User: Which surface of the target does this antibody Fv cover? The target is a helix-turn-helix domain protein from Posidoniimonas corsicana.

Target sequence: MQQTTRVLDSCRLPVIHIDTLAEHLRVERRWIINHWLKYDGPAGPCPHWRDGQNTFFHVGDLDEWTHRRCLPENR

Starting Fv: VH: EVQLVESGGGLVQPGGSLRLSCAASGFTLSNYDMHWVRQAPGKGLEWVASINAFINFIYYADSVKGRFTISADTSKNTAYLQMNSLRAEDTAVYYCARSDVGDEGILDALDYWGQGTLVTVSS VL: DIQMTQSPSSLSASVGDRVTITCRASQSIDDELAWYQQKPGKAPKLLIYSASSLYSGVPSRFSGSRSGTDFTLTISSLQPEDFATYYCQQDDTFPYTFGQGTKVEIK

The predicted pose of the binder on its target:
Amino acid sequence: MQQTTRVLDSCRLPVIHIDTLAEHLRVERRWIINHWLKYDGPAGPCPHWRDGQNTFFHVGDLDEWTHRRCLPENR
Amino acid sequence: EVQLVESGGGLVQPGGSLRLSCAASGFTLSNYDMHWVRQAPGKGLEWVASINAFINFIYYADSVKGRFTISADTSKNTAYLQMNSLRAEDTAVYYCARSDVGDEGILDALDYWGQGTLVTVSS
Amino acid sequence: DIQMTQSPSSLSASVGDRVTITCRASQSIDDELAWYQQKPGKAPKLLIYSASSLYSGVPSRFSGSRSGTDFTLTISSLQPEDFATYYCQQDDTFPYTFGQGTKVEIK
């Protein structure tokens, strides 16, 4: 296996930008805003933060929220 | 040509079950949100359930939670509504509809509807 | 839940009249509102999305507007084919909710 030297191999970025998440989910970013960030059910809105025009998620928080949101009682 | 065709409606006794189908054509079902909306005779529209089949995100109206199950079979391009423990107040025409998830302009609006299927819950 | 209060519940108008139907949301929904037309025995059809954007194929006599949480559907010159029931619907947050409908009758 040939590995090229990667600047980021020695650290892992635990965050994802909303536009990258949208691409992964195959939805427009506004869909994430309306369905996850504005979610008003028992699981609460998806944890995130903003830096100017950018919205970010911690991958761990995102994973925990999506699991909780998909429990039958929170559907 | 986008089409949605509901089937599976009929007459059922209280406490009974029915399974509705929504066959989609002209688009890939998992690229959209799919919804069930019902209309009791002479009444207005009531949203029932939604699914995004690609990420398996589901939401129910409180009036049906625990009794109804929305699902999709992407290989058949078909959404379903399993209705259990039916009550008289579930009597309605059931429509399936879709909403766009990738076009910010028309996002979430119900742009195509099926013809509806009548469910009558009566002794 | 967001309540959508629609008024009037019914109206009668003549061909050529300007018709206005209003819908009030119980809280802010930005522009996340759609209008539908339903004729007897038929499924609803989308007219307006995002409060004011005209859906493809809908006649230009239909328009939508917003002032805060008050939304308006206007038919600038009523035609005989506009006899129908009209519904507003918020698509800001689940549960999606509809107004109770406005029946438009042509004199």

Reply: It covers the helices and loops from target Leu25 to Lys38, plus a patch around Arg69 and Arg75, a surface rich in aromatic and basic side chains. Numbering runs sequentially along each chain, not by an antibody scheme. All structures and outcomes here are computed, not measured in experiments.

User: Light-chain Asp30 forms a salt bridge with target Lys38. How is the D30Y design predicted to bind compared with the starting baseline?

Reply: Far more weakly, and the model cannot place it reliably. Tyrosine is bulky and uncharged, so losing the charge pair is a plausible cause.

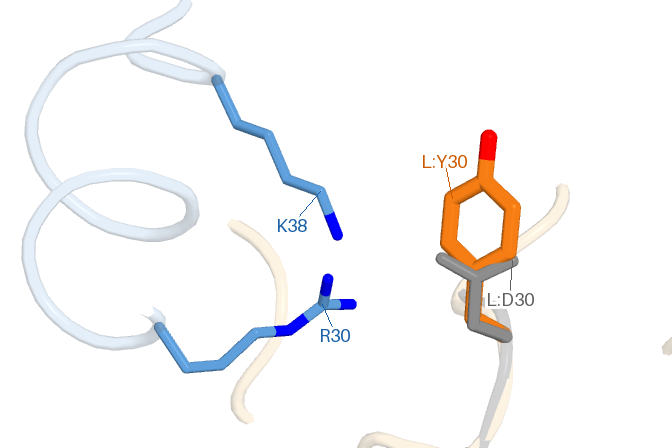
Light-chain D30Y is overlaid on the baseline pose near target Arg30 and Lys38, with the old side chain gray, the new one orange and target residues blue. Here and below, any dashes link polar atoms that lie close in one sampled model; the text goes by what most predictions agree on, which may be fewer bonds.

User: Heavy-chain Leu107 rests against target Arg30 and Trp31. Does L107S raise, lower or preserve predicted binding?

Reply: It lowers it sharply, leaving no dependable pose. Serine offers little greasy surface, and this particular baseline may rely on the leucine's packing.

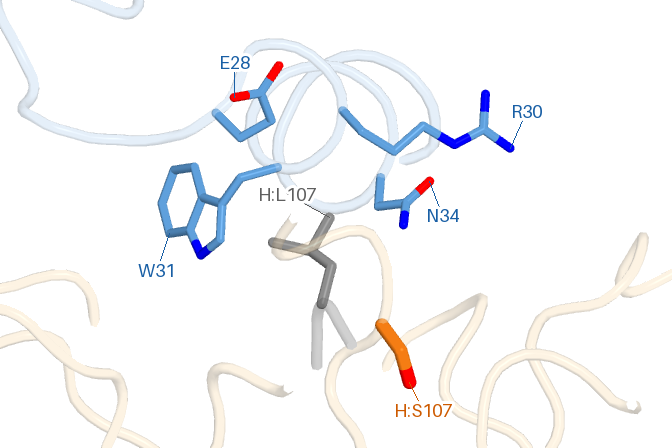
Heavy-chain L107S is overlaid on the baseline pose near target Glu28, Arg30 and Trp31.

User: Heavy-chain Asn52 grazes target Val27 and Trp31, and heavy-chain Tyr59 lies against target Arg69. Do N52H and Y59E together cost any predicted binding?

Reply: Yes, a great deal, and the docking becomes uncertain. Trading an aromatic ring for a carboxylate may be responsible, but this design cannot separate the swaps.

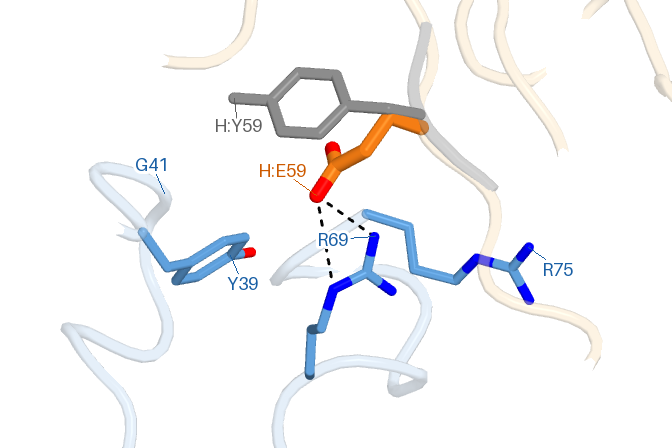
Heavy-chain Y59E is shown with target Tyr39, Arg69 and Arg75.

User: Heavy-chain Phe57 contacts target Trp36, Trp65, Thr66, Arg69 and Cys70, while heavy-chain Gly102 skims target Glu28. Do F57H and G102K make a better predicted binder?

Reply: No, a far worse one, with no trustworthy pose. Histidine may be too polar for that largely hydrophobic site, though the lysine could contribute.

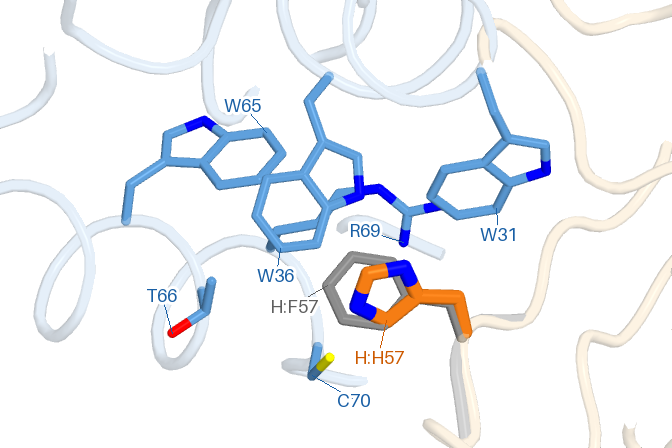
Heavy-chain F57H is overlaid on the baseline pose among target Trp36, Trp65 and Arg69.

User: Assume heavy-chain F54L and F57N are introduced. Phe54 covers target Leu25 and Arg26, and Phe57 fills the site beside target Trp36. Is binding predicted to drop?

Reply: Yes, steeply, and the model settles on no clear arrangement. Losing two rings probably removes too much packing, although neither swap is tested alone.

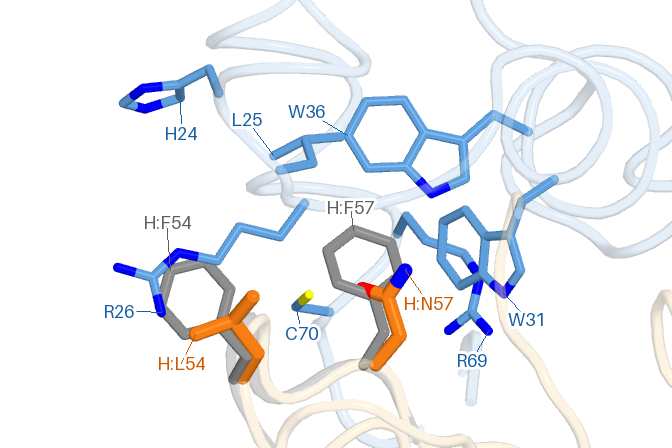
Heavy-chain F54L and F57N are overlaid on the baseline pose near target Leu25, Arg26 and Trp36.

User: Heavy-chain Asn52 only brushes target Val27 and Trp31. Light-chain Glu32 pairs with target Arg30 and hydrogen-bonds to Asn34. How does predicted binding compare with heavy-chain N52Y and light-chain E32D?

Reply: It is tighter, and this design becomes the baseline. Tyr52 packs against target Val27 and Trp31 and hydrogen-bonds to the backbone of Leu25 and Arg26. Asp32 keeps the glutamate's contacts, while heavy-chain Phe57 loses target Thr66. The new contacts suggest the tyrosine drives the gain, though the swaps arrive together.

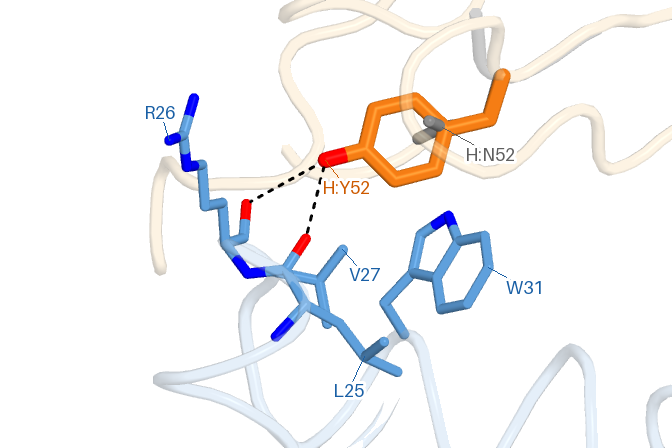
Heavy-chain N52Y is shown with target Leu25, Arg26, Val27 and Trp31.

User: Heavy-chain Asp33 hydrogen-bonds to target Trp31, and heavy-chain Tyr59 now touches target Tyr39 and Arg69. What do D33S and Y59N do to predicted binding?

Reply: They roughly preserve it, so the baseline stays. Ser33 has no lasting contact, but Asn59 hydrogen-bonds to target Arg69, and light-chain Tyr96 to target His35. Heavy-chain Tyr52 loses its packing on target Trp31, and heavy-chain Ile58 its backbone bond to target Arg69. Gains and losses seem to cancel.

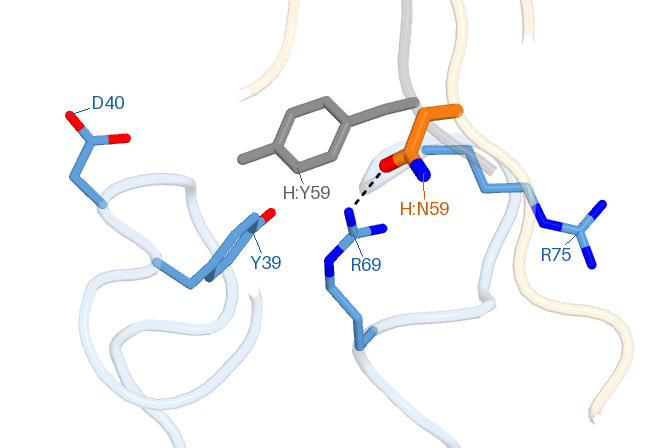
Heavy-chain Y59N is shown with target Tyr39, Asp40 and Arg69.

User: Heavy-chain Asn31 just reaches target Arg26, and light-chain Thr93 now only grazes target Lys38. Is there a predicted cost to heavy-chain N31D with light-chain T93G?

Reply: Yes, binding is expected to weaken. Asp31 gains a salt bridge to target Arg26 and heavy-chain Phe57 regains target Thr66, while Gly93 makes no steady contact. Glycine may loosen its loop, but the contacts alone don't explain the loss.

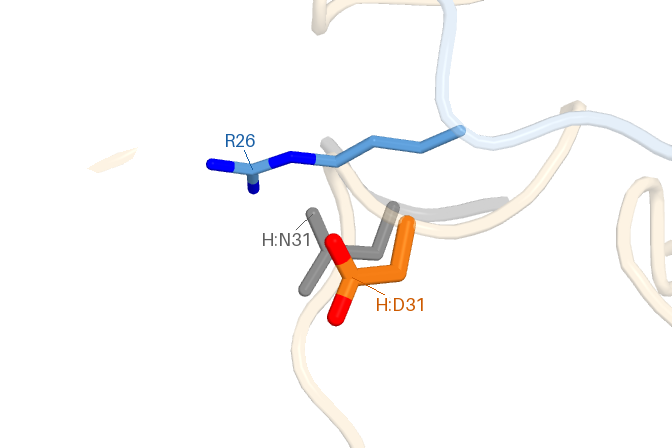
Heavy-chain N31D is shown with target Arg26.

User: Heavy-chain Leu107 still sits against target Arg30 and Trp31. On the current baseline, does L107S make a better predicted binder?

Reply: No, it's about the same, and it isn't kept. Ser107 trades that packing for a backbone hydrogen bond to target Glu28. The same swap was very costly earlier, so perhaps the interface with heavy-chain Tyr52 and light-chain Asp32 depends less on the leucine.

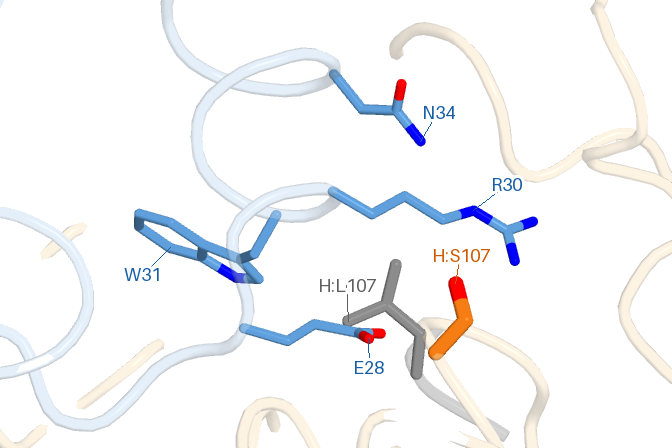
Heavy-chain L107S is shown with target Glu28, Arg30 and Trp31.

User: Heavy-chain Asn56 skims target Arg75. Heavy-chain Ile58 packs against that arginine and makes a backbone hydrogen bond to target Arg69. With N56D and I58D, is binding predicted to drop?

Reply: No, it's predicted to stay about level, and the baseline stands. Asp56 finds no steady partner. Asp58 keeps the isoleucine's contacts and adds salt bridges to both arginines, with some extra packing nearby. Exposed salt bridges may barely repay the cost of shedding water.

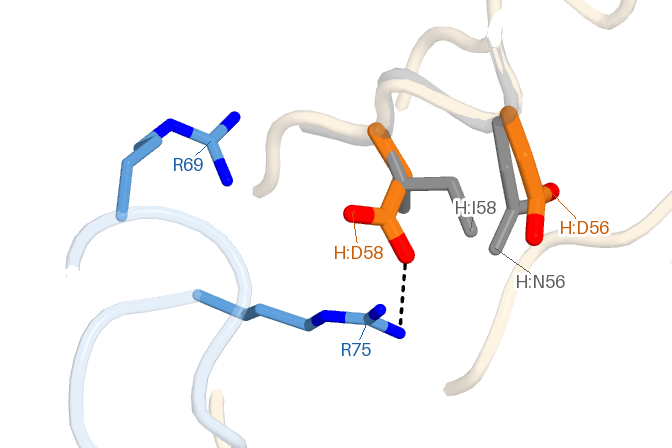
Heavy-chain N56D and I58D are shown with target Arg69 and Arg75.

User: Heavy-chain Tyr52 packs against target Val27 and Trp31 and bonds to the backbone of Leu25 and Arg26. How is the Y52F design predicted to bind?

Reply: More weakly than the baseline. Phe52 keeps the packing but loses the hydrogen bonds. Only the hydroxyl is removed, so its grip on the target backbone very likely matters.

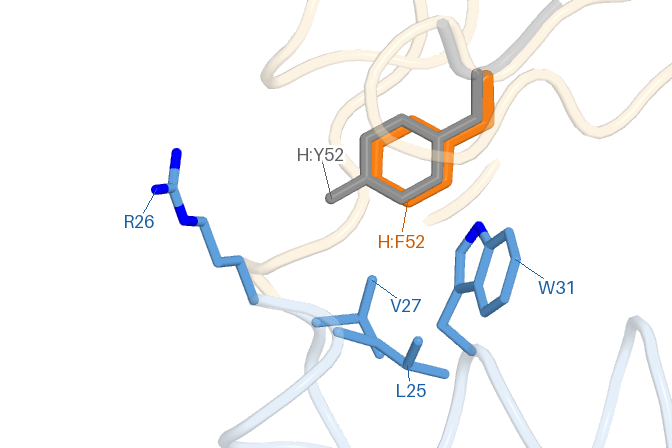
Heavy-chain Y52F is shown with target Leu25, Arg26, Val27 and Trp31.

User: Heavy-chain Phe54 covers target Leu25 and Arg26. Heavy-chain Val101 nestles against target Val27 and Trp31, with a backbone-to-backbone hydrogen bond to Glu28. Do F54I and V101F raise, lower or preserve predicted binding?

Reply: They lower it greatly, and no reliable pose emerges. Phe101 may crowd a snug site, Ile54 may cover less than the ring did, or both.

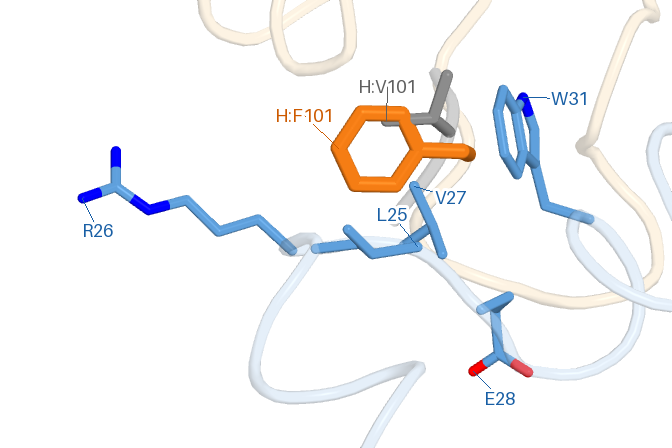
Heavy-chain V101F is overlaid on the baseline pose near target Val27, Glu28 and Trp31.

User: Heavy-chain Val101 has those same contacts, and light-chain Asp91 lightly touches target Asn34. Do heavy-chain V101A and light-chain D91Y cost any predicted binding?

Reply: Yes, binding is expected to fall. Ala101 keeps the valine's partners, and Tyr91 still only grazes target Asn34. Alanine may fill the space less fully, but the contacts don't identify the cause.

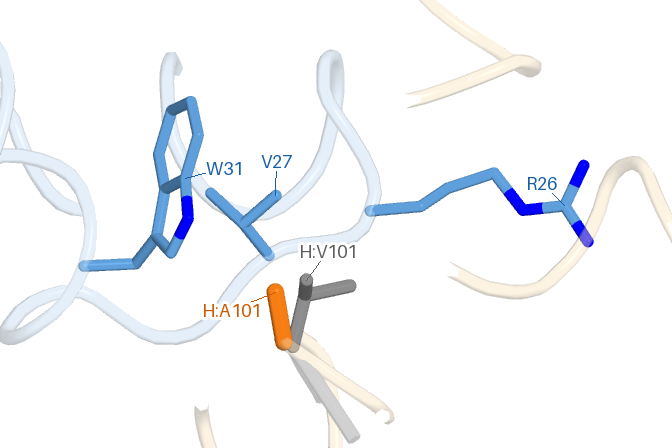
Heavy-chain V101A is shown with target Val27 and Trp31.

User: Heavy-chain Tyr59 lies against target Tyr39 and Arg69. Does Y59E alone make a better predicted binder?

Reply: No, a far worse one that the model cannot dock with confidence. Neutral asparagine was tolerated here alongside heavy-chain D33S, so ring loss alone seems an incomplete explanation. The negative charge may be unwelcome near target Asp40.

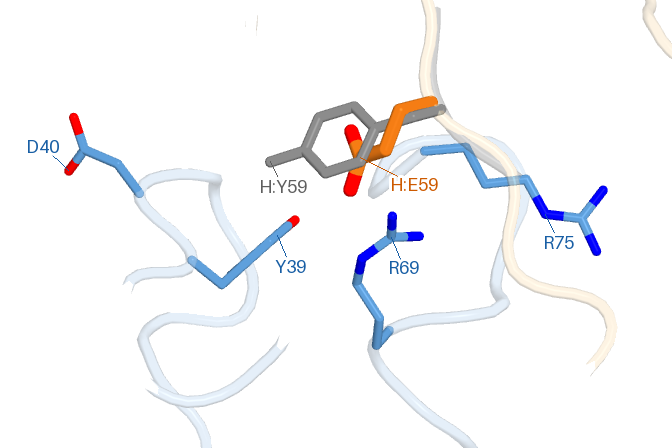
Heavy-chain Y59E is overlaid on the baseline pose near target Tyr39, Asp40 and Arg69.

User: Heavy-chain Gly102 skims target Glu28, and light-chain Thr93 skims target Lys38. Assume heavy-chain G102R and light-chain T93I are introduced. Is binding predicted to drop?

Reply: No, it's predicted to rise, making this the baseline. Arg102 packs against target Arg26 and Val27, and Ile93 against target Lys38. Both probably bury more surface, since arginine and lysine have greasy stems, but the credit cannot be divided.

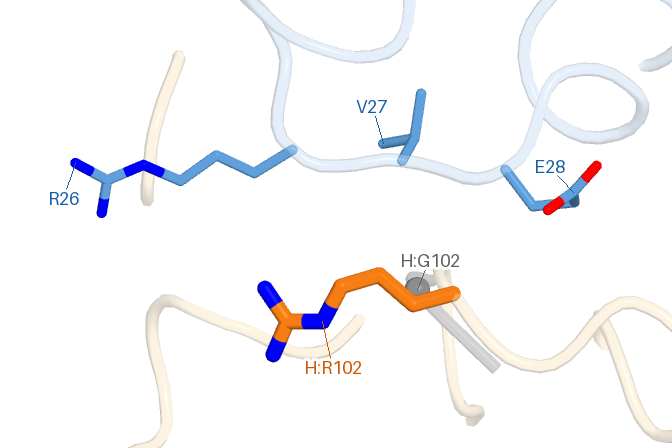
Heavy-chain G102R is shown with target Arg26, Val27 and Glu28.

User: Heavy-chain Asp33 hydrogen-bonds to target Trp31. How is the D33E design predicted to bind?

Reply: More tightly, so the swap is kept. Glu33 gives up the hydrogen bond and only brushes target Trp31. Heavy-chain Ile55 gains packing on that tryptophan, while heavy-chain Arg102 leaves target Val27. Neighbors may settle better, but the contacts don't clearly explain the gain.

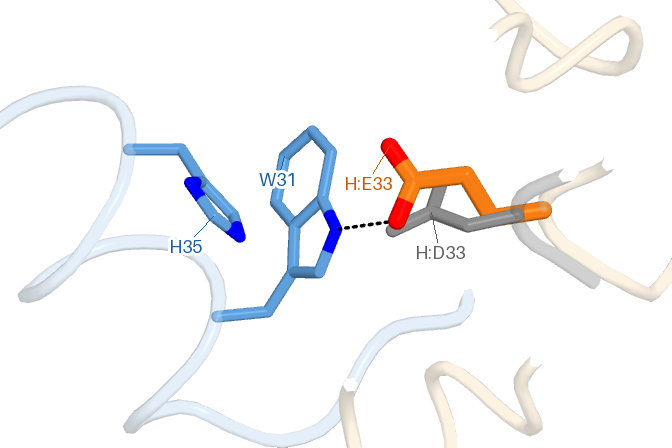
Heavy-chain D33E is shown with target Trp31 and His35.

User: Which design is best overall?

Reply: The one carrying heavy-chain D33E, N52Y and G102R with light-chain E32D and T93I. It has a confidently modelled interface and is predicted to bind far better than the start.

Its sequence is: VH: EVQLVESGGGLVQPGGSLRLSCAASGFTLSNYEMHWVRQAPGKGLEWVASIYAFINFIYYADSVKGRFTISADTSKNTAYLQMNSLRAEDTAVYYCARSDVRDEGILDALDYWGQGTLVTVSS VL: DIQMTQSPSSLSASVGDRVTITCRASQSIDDDLAWYQQKPGKAPKLLIYSASSLYSGVPSRFSGSRSGTDFTLTISSLQPEDFATYYCQQDDIFPYTFGQGTKVEIK

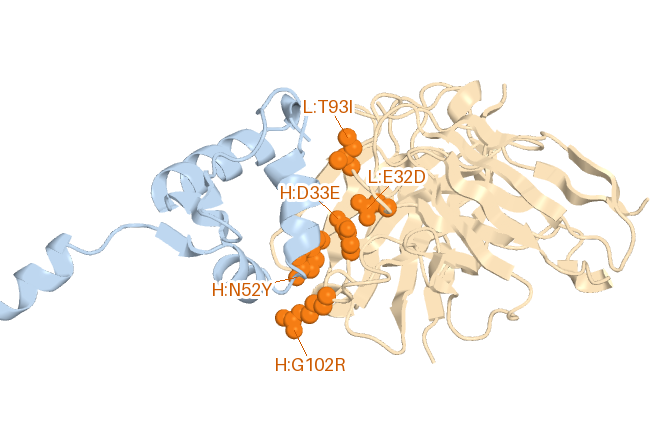
The whole final complex is shown with the target pale blue, the binder pale orange and side chains that differ from the start as orange spheres.

User: What does this target want from a binder?

Reply: The predictions favor hydrophobic packing around target Leu25, Val27, Trp31 and Trp36, supplied by heavy-chain Tyr52, Phe54, Ile55, Phe57 and Val101. The clearest preference is tyrosine at 52, whose hydroxyl reaches the target backbone. Glutamate is favored over aspartate at heavy-chain 33, and heavy-chain Arg102 with light-chain Ile93 is favored as a pair.

Light-chain Asp30, Asp32 and Asp92 supply acids for target Arg30 and Lys38. Heavy-chain Asp108 and light-chain Phe94 and Tyr96 surround target His35, while heavy-chain Ile58 and Tyr59 meet target Arg69 and Arg75.

The predictions argue against tyrosine at light-chain 30 and glutamate at heavy-chain 59. Replacing heavy-chain Phe54, Phe57 or Val101 also looks risky, though those swaps all come in pairs. Designs adding salt bridges to target Arg26, Arg69 or Arg75 bring no predicted gain, so close packing and well-placed hydrogen bonds look more promising than extra acids.